Scientist: The target is an HTH cro/C1-type domain-containing protein: MMKSHPHPGELLREDVLLPLGIEVTDAAQRLGMSRTALSRVINGHAGISPDLAIRLERAGVSTARFWMALQTNYELSRAEQRGQPAVQRLQAA

The starting antibody Fv is: VH: QVQLVQSGAEVKKPGSSVKVSCKASGGSLVFMAISWVRQAPGQGLEYLGWIALDDGETKYNEKFKGRVTITADKSTSTAYMELSSLRSEDTAVYYCARTIVIGGEIVSAFDYWGQGTMVTVSS VL: DVVMTQSPLSLPVTLGQPASISCRSSQSLLYSDGSTNLYWFQQRPGQSPRRLIYKVSKRDSGVPDRFSGSGSGTDFTLKISRVEAEDVGVYYCMQYRGNPFTFGQGTKLEIK

Modelled complex:
Amino acid sequence: MMKSHPHPGELLREDVLLPLGIEVTDAAQRLGMSRTALSRVINGHAGISPDLAIRLERAGVSTARFWMALQTNYELSRAEQRGQPAVQRLQAA
Amino acid sequence: QVQLVQSGAEVKKPGSSVKVSCKASGGSLVFMAISWVRQAPGQGLEYLGWIALDDGETKYNEKFKGRVTITADKSTSTAYMELSSLRSEDTAVYYCARTIVIGGEIVSAFDYWGQGTMVTVSS
Amino acid sequence: DVVMTQSPLSLPVTLGQPASISCRSSQSLLYSDGSTNLYWFQQRPGQSPRRLIYKVSKRDSGVPDRFSGSGSGTDFTLKISRVEAEDVGVYYCMQYRGNPFTFGQGTKLEIK
């Protein structure tokens, strides 16, 4: 069963850290952040910040733009699921 | 939670070709590559190659170079393996399996497998 | 190509007893970064292979803790501490140091 846009932190945990066999404490140290901060990201309690995205790129894990796009897509998906009020066009059709 | 579903069994004559499909669903497709592995009856496993689903980058086992072609359709999350100039020794079950590739480097291999596709080559 | 050699090729085991499978590579699998891409797979009769162990000793999710992997360099071992009926099948080691991936010949585990 597939979610439309899973949390980018879950992708980081499941498709990067776990397959590389890297423990959270070690990954946090290499990324220059506290273990607690990284744990919140990979457990879906915090988003991937631009700072983290840059550090992931420098750590050799894809590009910062890629991670920011994942985060953006996730946030847009959640906003769509919440629904929006009636919105009037700013331009004539 | 990734699922790989392959096309059905095929019976082929020597000299022809076969194209097997592998559709990926579930989980994240972001770093997904699809690898192909075969198993002749009663024998072991033999790697053929892989394709990254996002950009179409491929890598082949040189043993099969010239006979195997691996392609993908990103819009349907489907990989294809075509084997040409078939011989009786190509009779095998063909599996697809997920490989995680980031920046052209293999991070992890063969953590999810398709159900297999039997290809029988007989005259 | 790196050649992977398993022993034994046939392994009859009494239910509840331990089992050990050896895998030897034709060259060291130790990479310059200290990592080793040595994997173990289980194939039950009539089923697709299933990954058990990655990176020498790490168990995949859902793999019972009676399975353990160890080794370094050219010598690797898969151990099952207490064999259960569901463990019947063929076990393969596999390496990735570079293209191509290569597998051992397989070890058929049977309950005697």

Colleague: Every structure and binding outcome here comes from computation, and none from measurement.

Scientist: Numbering sequentially along each chain, the first step is VH I102S, in CDR-H3. What does it do?

Colleague: It is predicted to weaken binding. VH Ile102 rests against target Val61 and Ser62, while the serine variant has no reliable bound arrangement. A small polar side chain probably cannot replace that nonpolar contact, so isoleucine stays.

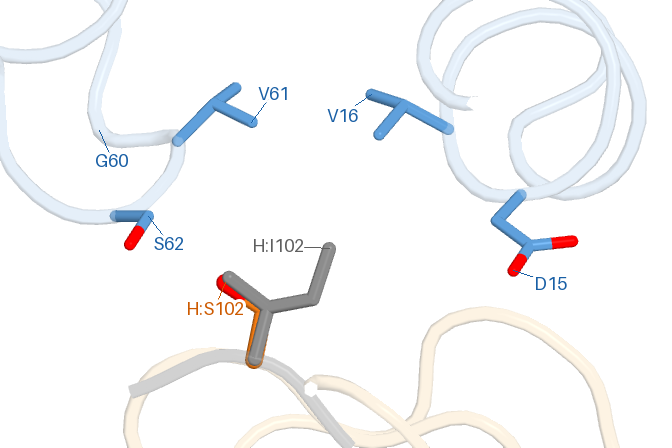
VH I102S laid onto the earlier design's pose, with the old side chain gray, the new one orange, and target residues including Val61 and Ser62 blue. Each close-up shows one of several predicted models, with close polar atoms joined by dashes; only those that persist from model to model count as bonds in the text.

Scientist: What about VH I100H, in the same loop?

Colleague: Predicted affinity increases. VH Ile100 lies against Asp15 and Pro19 in a helical part of the target. Histidine preserves both contacts and adds a hydrogen bond to Asp15, which a hydrocarbon side chain cannot make. VH Phe31 also gains contact with target Val16. This becomes the working design.

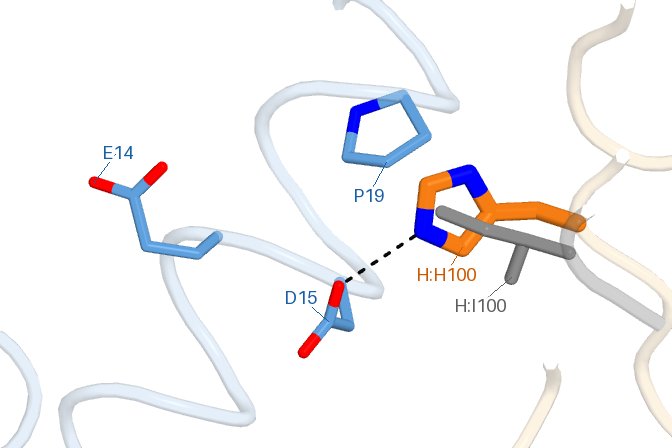
VH I100H beside target Glu14, Asp15 and Pro19.

Scientist: And VH D54N, in CDR-H2?

Colleague: Predicted affinity is about the same. Neither side chain touches the target consistently, which may be why removing the charge matters little. VH Ile102 picks up a contact with target Val16, but the change is not kept.

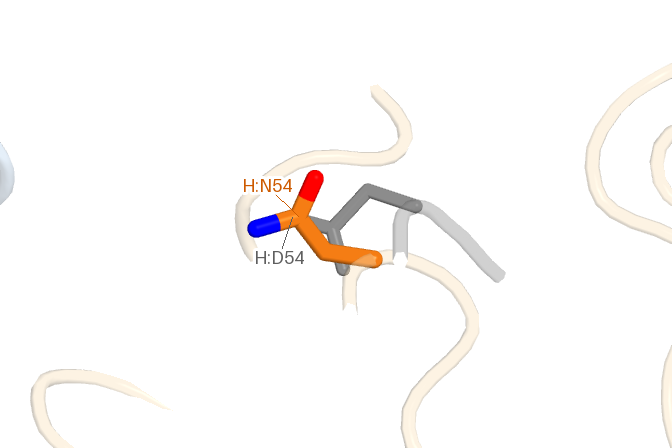
VH D54N, with no target residue close enough to draw.

Scientist: How does VH V30I + VH S108A + VL Y54R fare?

Colleague: It is expected to be a much weaker binder and is dropped. In the working design, VH Val30 meets target Leu11 and Phe66, and VH Ser108 meets target Pro19. The framework residue VL Tyr54 also touches that proline and hydrogen-bonds to the backbone of target Leu18. The variant cannot be placed with confidence, so its contacts are unknown, and no single change can be blamed.

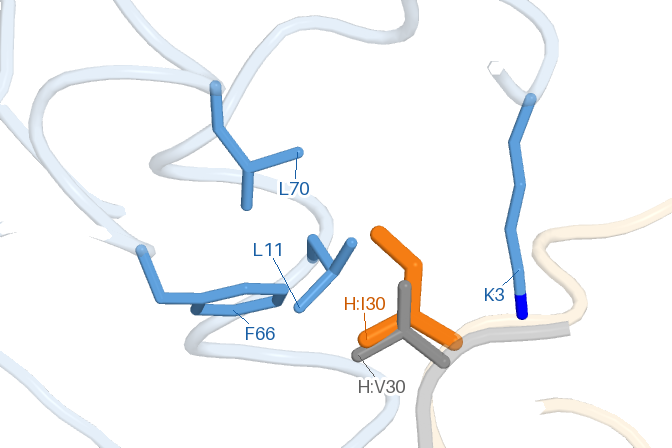
VH V30I among target Lys3, Leu11, Phe66 and Leu70.

Scientist: What happens with VH H100V + VH G103L + VH V107I, all in CDR-H3?

Colleague: Predicted affinity decreases sharply, so the working design stands. Beforehand, VH Gly103 has no regular partner and VH Val107 sits against target Pro19 and Leu20. No dependable complex emerges afterward. Valine cannot reproduce the hydrogen bond from VH His100 to target Asp15, a plausible cost, though this step does not isolate it.

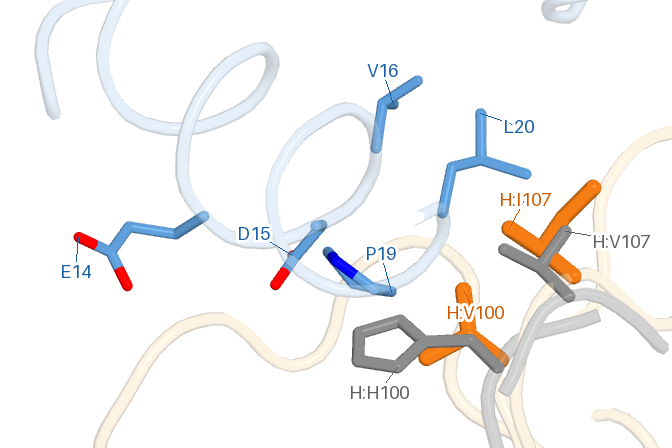
VH H100V + VH V107I near target Asp15, Pro19 and Leu20.

Scientist: And VH S28R + VH R98G + VH I102Y?

Colleague: That set is expected to hurt badly and is left out. VH Ser28 only grazes target Leu11 and Asp15, VH Arg98 forms a salt bridge with that aspartate, and VH Ile102 contacts target Val61. The variant's placement is uncertain. Losing the salt bridge or adding bulk at the other sites could each contribute.

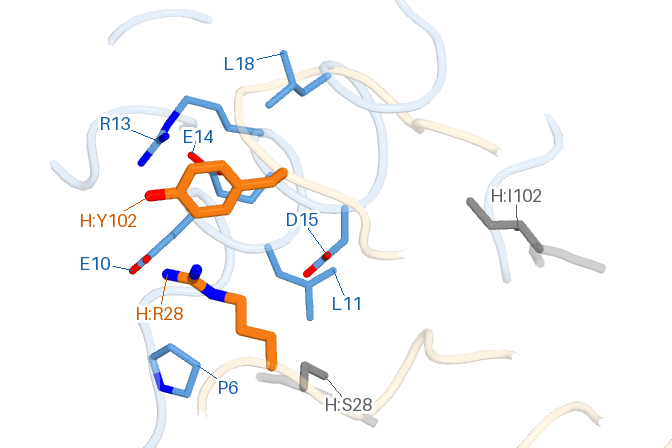
VH S28R + VH I102Y laid onto the earlier design's pose, with target residues including Leu11, Glu14 and Asp15.

Scientist: What comes of VH V30K + VH H100N + VH S108I?

Colleague: It is predicted to weaken binding greatly, so none of it is kept. It puts a charge where VH Val30 meets the target's nonpolar Leu11 and Phe66, and alters two side chains that touch target Pro19, including the histidine bonded to target Asp15. Without a trustworthy structure, these remain possible causes.

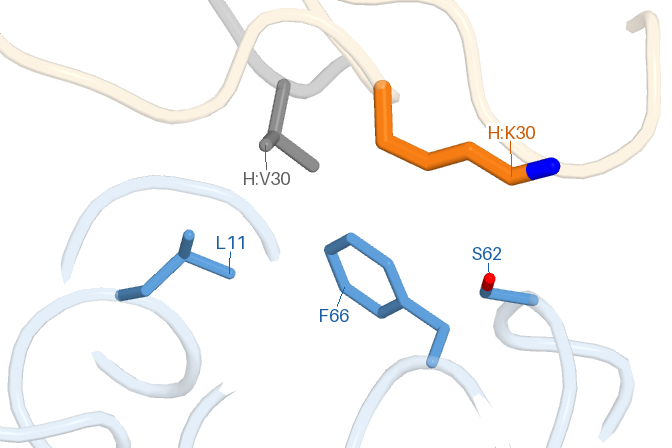
VH V30K with target Leu11, Ser62 and Phe66.

Scientist: What about VH H100K alone?

Colleague: Predicted affinity decreases steeply, and histidine stays. Lysine might seem a natural partner for target Asp15, yet it yields no convincing bound pose. Positive charge is apparently no substitute for a compact ring that can hydrogen-bond to that aspartate while resting on target Pro19.

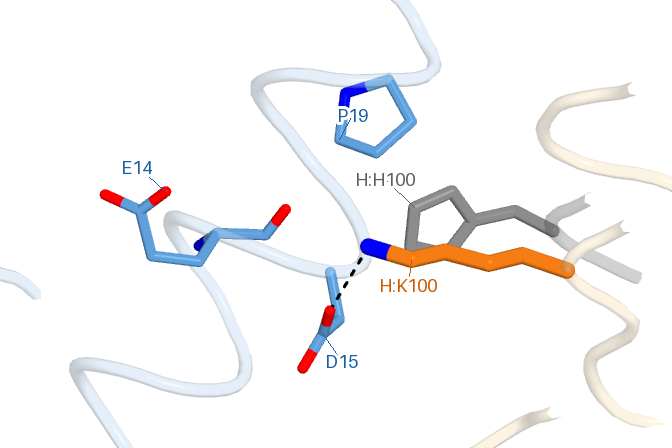
VH H100K beside target Glu14, Asp15 and Pro19.

Scientist: How about VH F31I + VH V107E + VL Y54W?

Colleague: This variant is expected to be a far weaker binder and is set aside. It removes the VH Phe31 ring from target Val16, Ser62, Phe66 and Trp67, puts a charge at a position facing target Pro19 and Leu20, and replaces the tyrosine bonded to target Leu18. Any of these could matter, and the new contacts are unresolved.

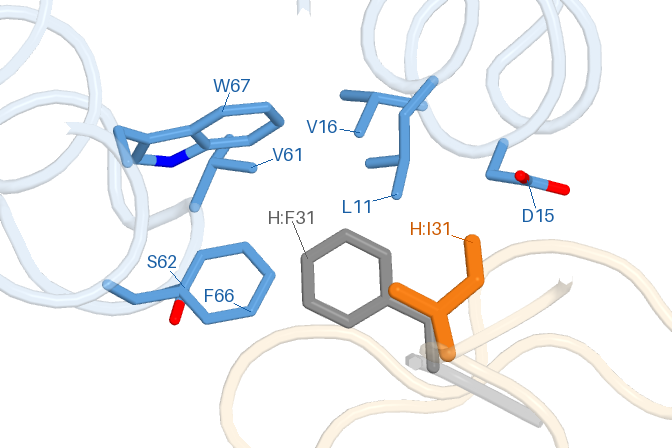
VH F31I laid onto the earlier design's pose, near target Val16, Ser62, Phe66 and Trp67.

Scientist: What does VH L29I do, in CDR-H1?

Colleague: It is expected to help, and it joins the working design. VH Leu29 has no stable contact at this stage, and isoleucine only brushes target Met2. The gains are nearby: VH Ser25 touches target Met1, while VH Gly26 and Gly27 form backbone-to-backbone hydrogen bonds with target Met1 and Lys3, respectively. Isoleucine branches closer to the backbone, which may favor a loop shape that pairs with the target's N-terminus.

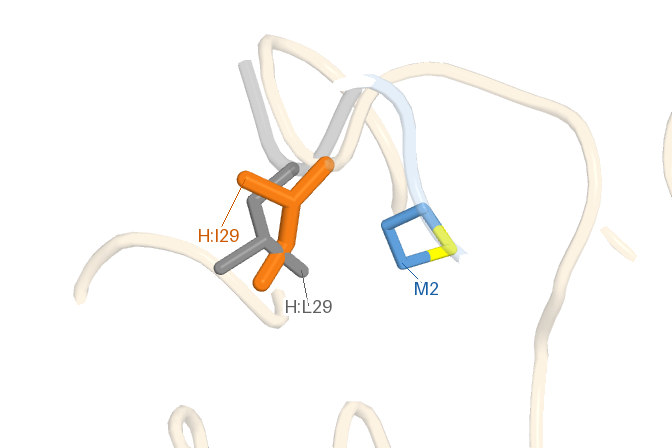
VH L29I next to target Met2.

Scientist: And VH V107I by itself?

Colleague: It is predicted to strengthen binding and is carried forward. Both side chains contact target Pro19 and Leu20, so the partners alone do not explain the gain, though an extra carbon may fill this nonpolar patch better. The earlier combination containing this change probably suffered from its other members.

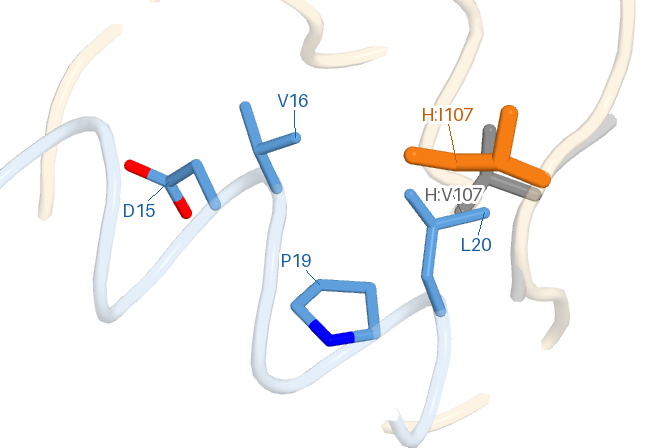
VH V107I with target Asp15, Val16, Pro19 and Leu20.

Scientist: What about VH I102Y by itself?

Colleague: It is expected to hurt severely. VH Ile102 now nestles against target Val16, Val61 and Ser62, whereas the tyrosine variant has no reliable placement. Taken with the serine result, this suggests a site suited to a medium-sized nonpolar side chain. Isoleucine remains.

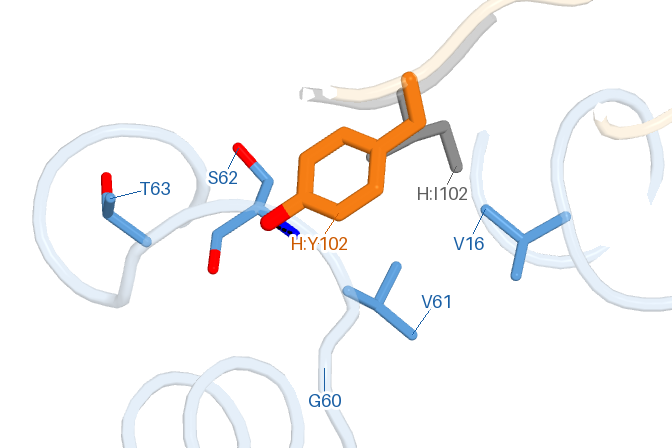
VH I102Y near target Val16, Val61 and Ser62.

Scientist: How does VH H100I, restoring the starting residue, compare?

Colleague: Predicted affinity decreases greatly, so histidine is retained. Isoleucine still touches target Asp15 and Pro19, but the hydrogen bond disappears. VH Phe31 also loses target Val16 and Ser62, and VH Ser77 loses target Met2. The histidine's bond may therefore help seat the wider interface.

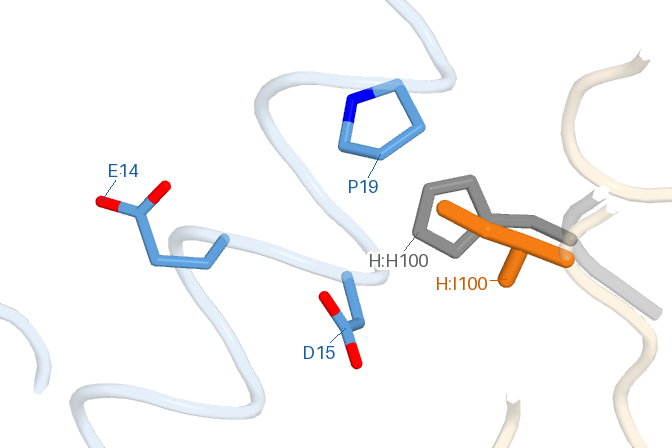
VH H100I beside target Glu14, Asp15 and Pro19.

Scientist: What happens with VH D54N + VL Y54F + VL F101L?

Colleague: This is expected to be a stronger binder and becomes the working design. VH Asn54 now skims target Phe66. VL Phe54 contacts target Gly21, giving up tyrosine's hydrogen bond to target Leu18 and contact with Pro19. VL position 101, in CDR-L3, has no consistent target contact before or after. Meanwhile, VH Arg98 loses its salt bridge to target Asp15, and VH Ile107 loses target Pro19. These contacts do not explain the gain, and no one change earns the credit, although VH D54N alone made little difference earlier.

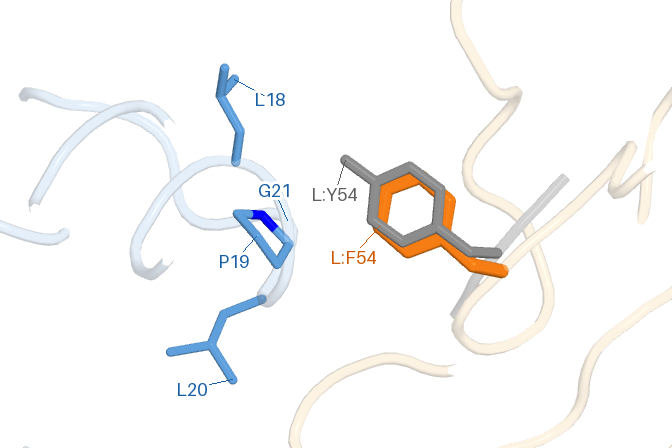
VL Y54F with target Leu18, Pro19, Leu20 and Gly21.

Scientist: And VH F31I on its own?

Colleague: That change is predicted to weaken binding drastically and is discarded. VH Phe31 lies against target Leu11, Val16, Phe66 and Trp67. The isoleucine variant cannot be positioned confidently, but being nonpolar seems insufficient here: the patch probably needs a broad aromatic ring.

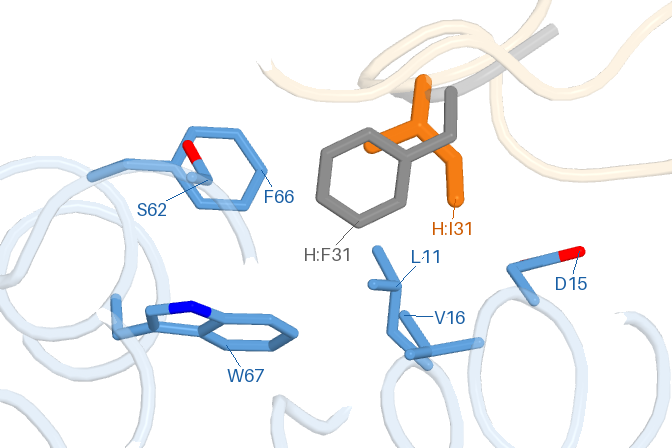
VH F31I among target Leu11, Val16, Phe66 and Trp67.

Scientist: What does VH G27L do, in CDR-H1?

Colleague: It is expected to hurt a great deal, so glycine stays. The backbone hydrogen bond to target Lys3 goes, as does the one from VH Gly26 to target Met1, and leucine finds no lasting contact in return. Glycine may permit a backbone shape that leucine cannot easily adopt.

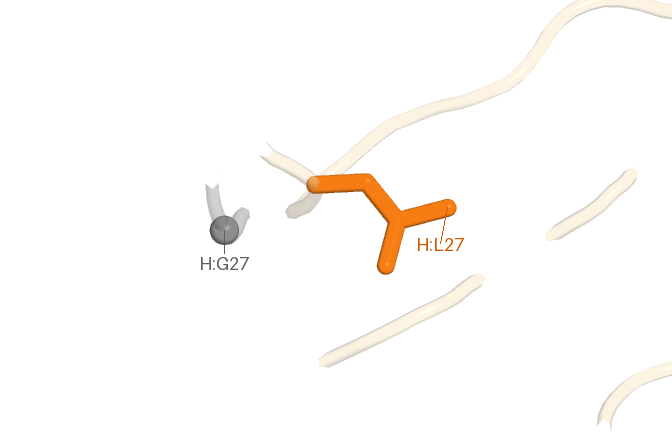
VH G27L, with no target residue close enough to draw.

Scientist: Which design ranks highest overall?

Colleague: The one carrying VH L29I + VH D54N + VH I100H + VH V107I + VL Y54F + VL F101L. It is expected to be a much stronger binder than the start, and its interface is predicted with confidence.

Its sequence is: VH: QVQLVQSGAEVKKPGSSVKVSCKASGGSIVFMAISWVRQAPGQGLEYLGWIALNDGETKYNEKFKGRVTITADKSTSTAYMELSSLRSEDTAVYYCARTHVIGGEIISAFDYWGQGTMVTVSS VL: DVVMTQSPLSLPVTLGQPASISCRSSQSLLYSDGSTNLYWFQQRPGQSPRRLIFKVSKRDSGVPDRFSGSGSGTDFTLKISRVEAEDVGVYYCMQYRGNPLTFGQGTKLEIK

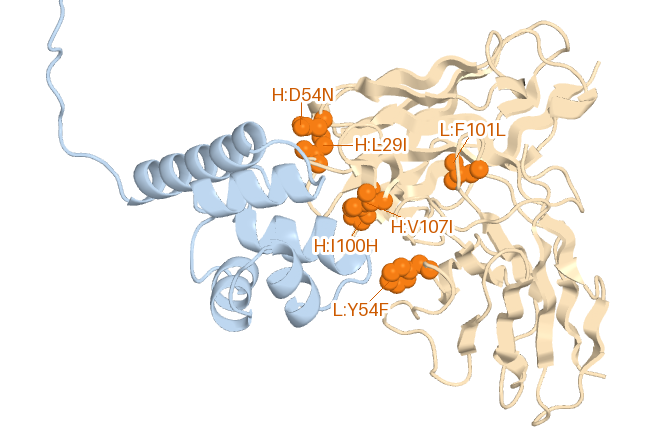
The whole final complex, with the target pale blue, the binder pale orange, and side chains that differ from the start as orange spheres.

Scientist: So what does this target want from a binder?

Colleague: The predictions favor nonpolar cover for the patch around target Leu11 and Phe66, supplied by VH Val30 and an aromatic VH Phe31. They also favor backbone pairing with the target's N-terminus through VH Gly26 and Gly27, apparently supported by VH Ile29.

In CDR-H3, they favor VH His100 hydrogen-bonding to target Asp15, VH Ile102 against target Val61 and Ser62, and VH Ile107 against target Leu20. VH Ser108 and VL Phe54, Lys55 and Lys58 cover the target from Pro19 to Gly21, though no step isolates their roles.

They disfavor isoleucine or lysine at VH 100, serine or tyrosine at VH 102, isoleucine at VH 31 and leucine at VH 27. Charges at VH 30 and 107 also look risky, but that evidence comes only from combined changes.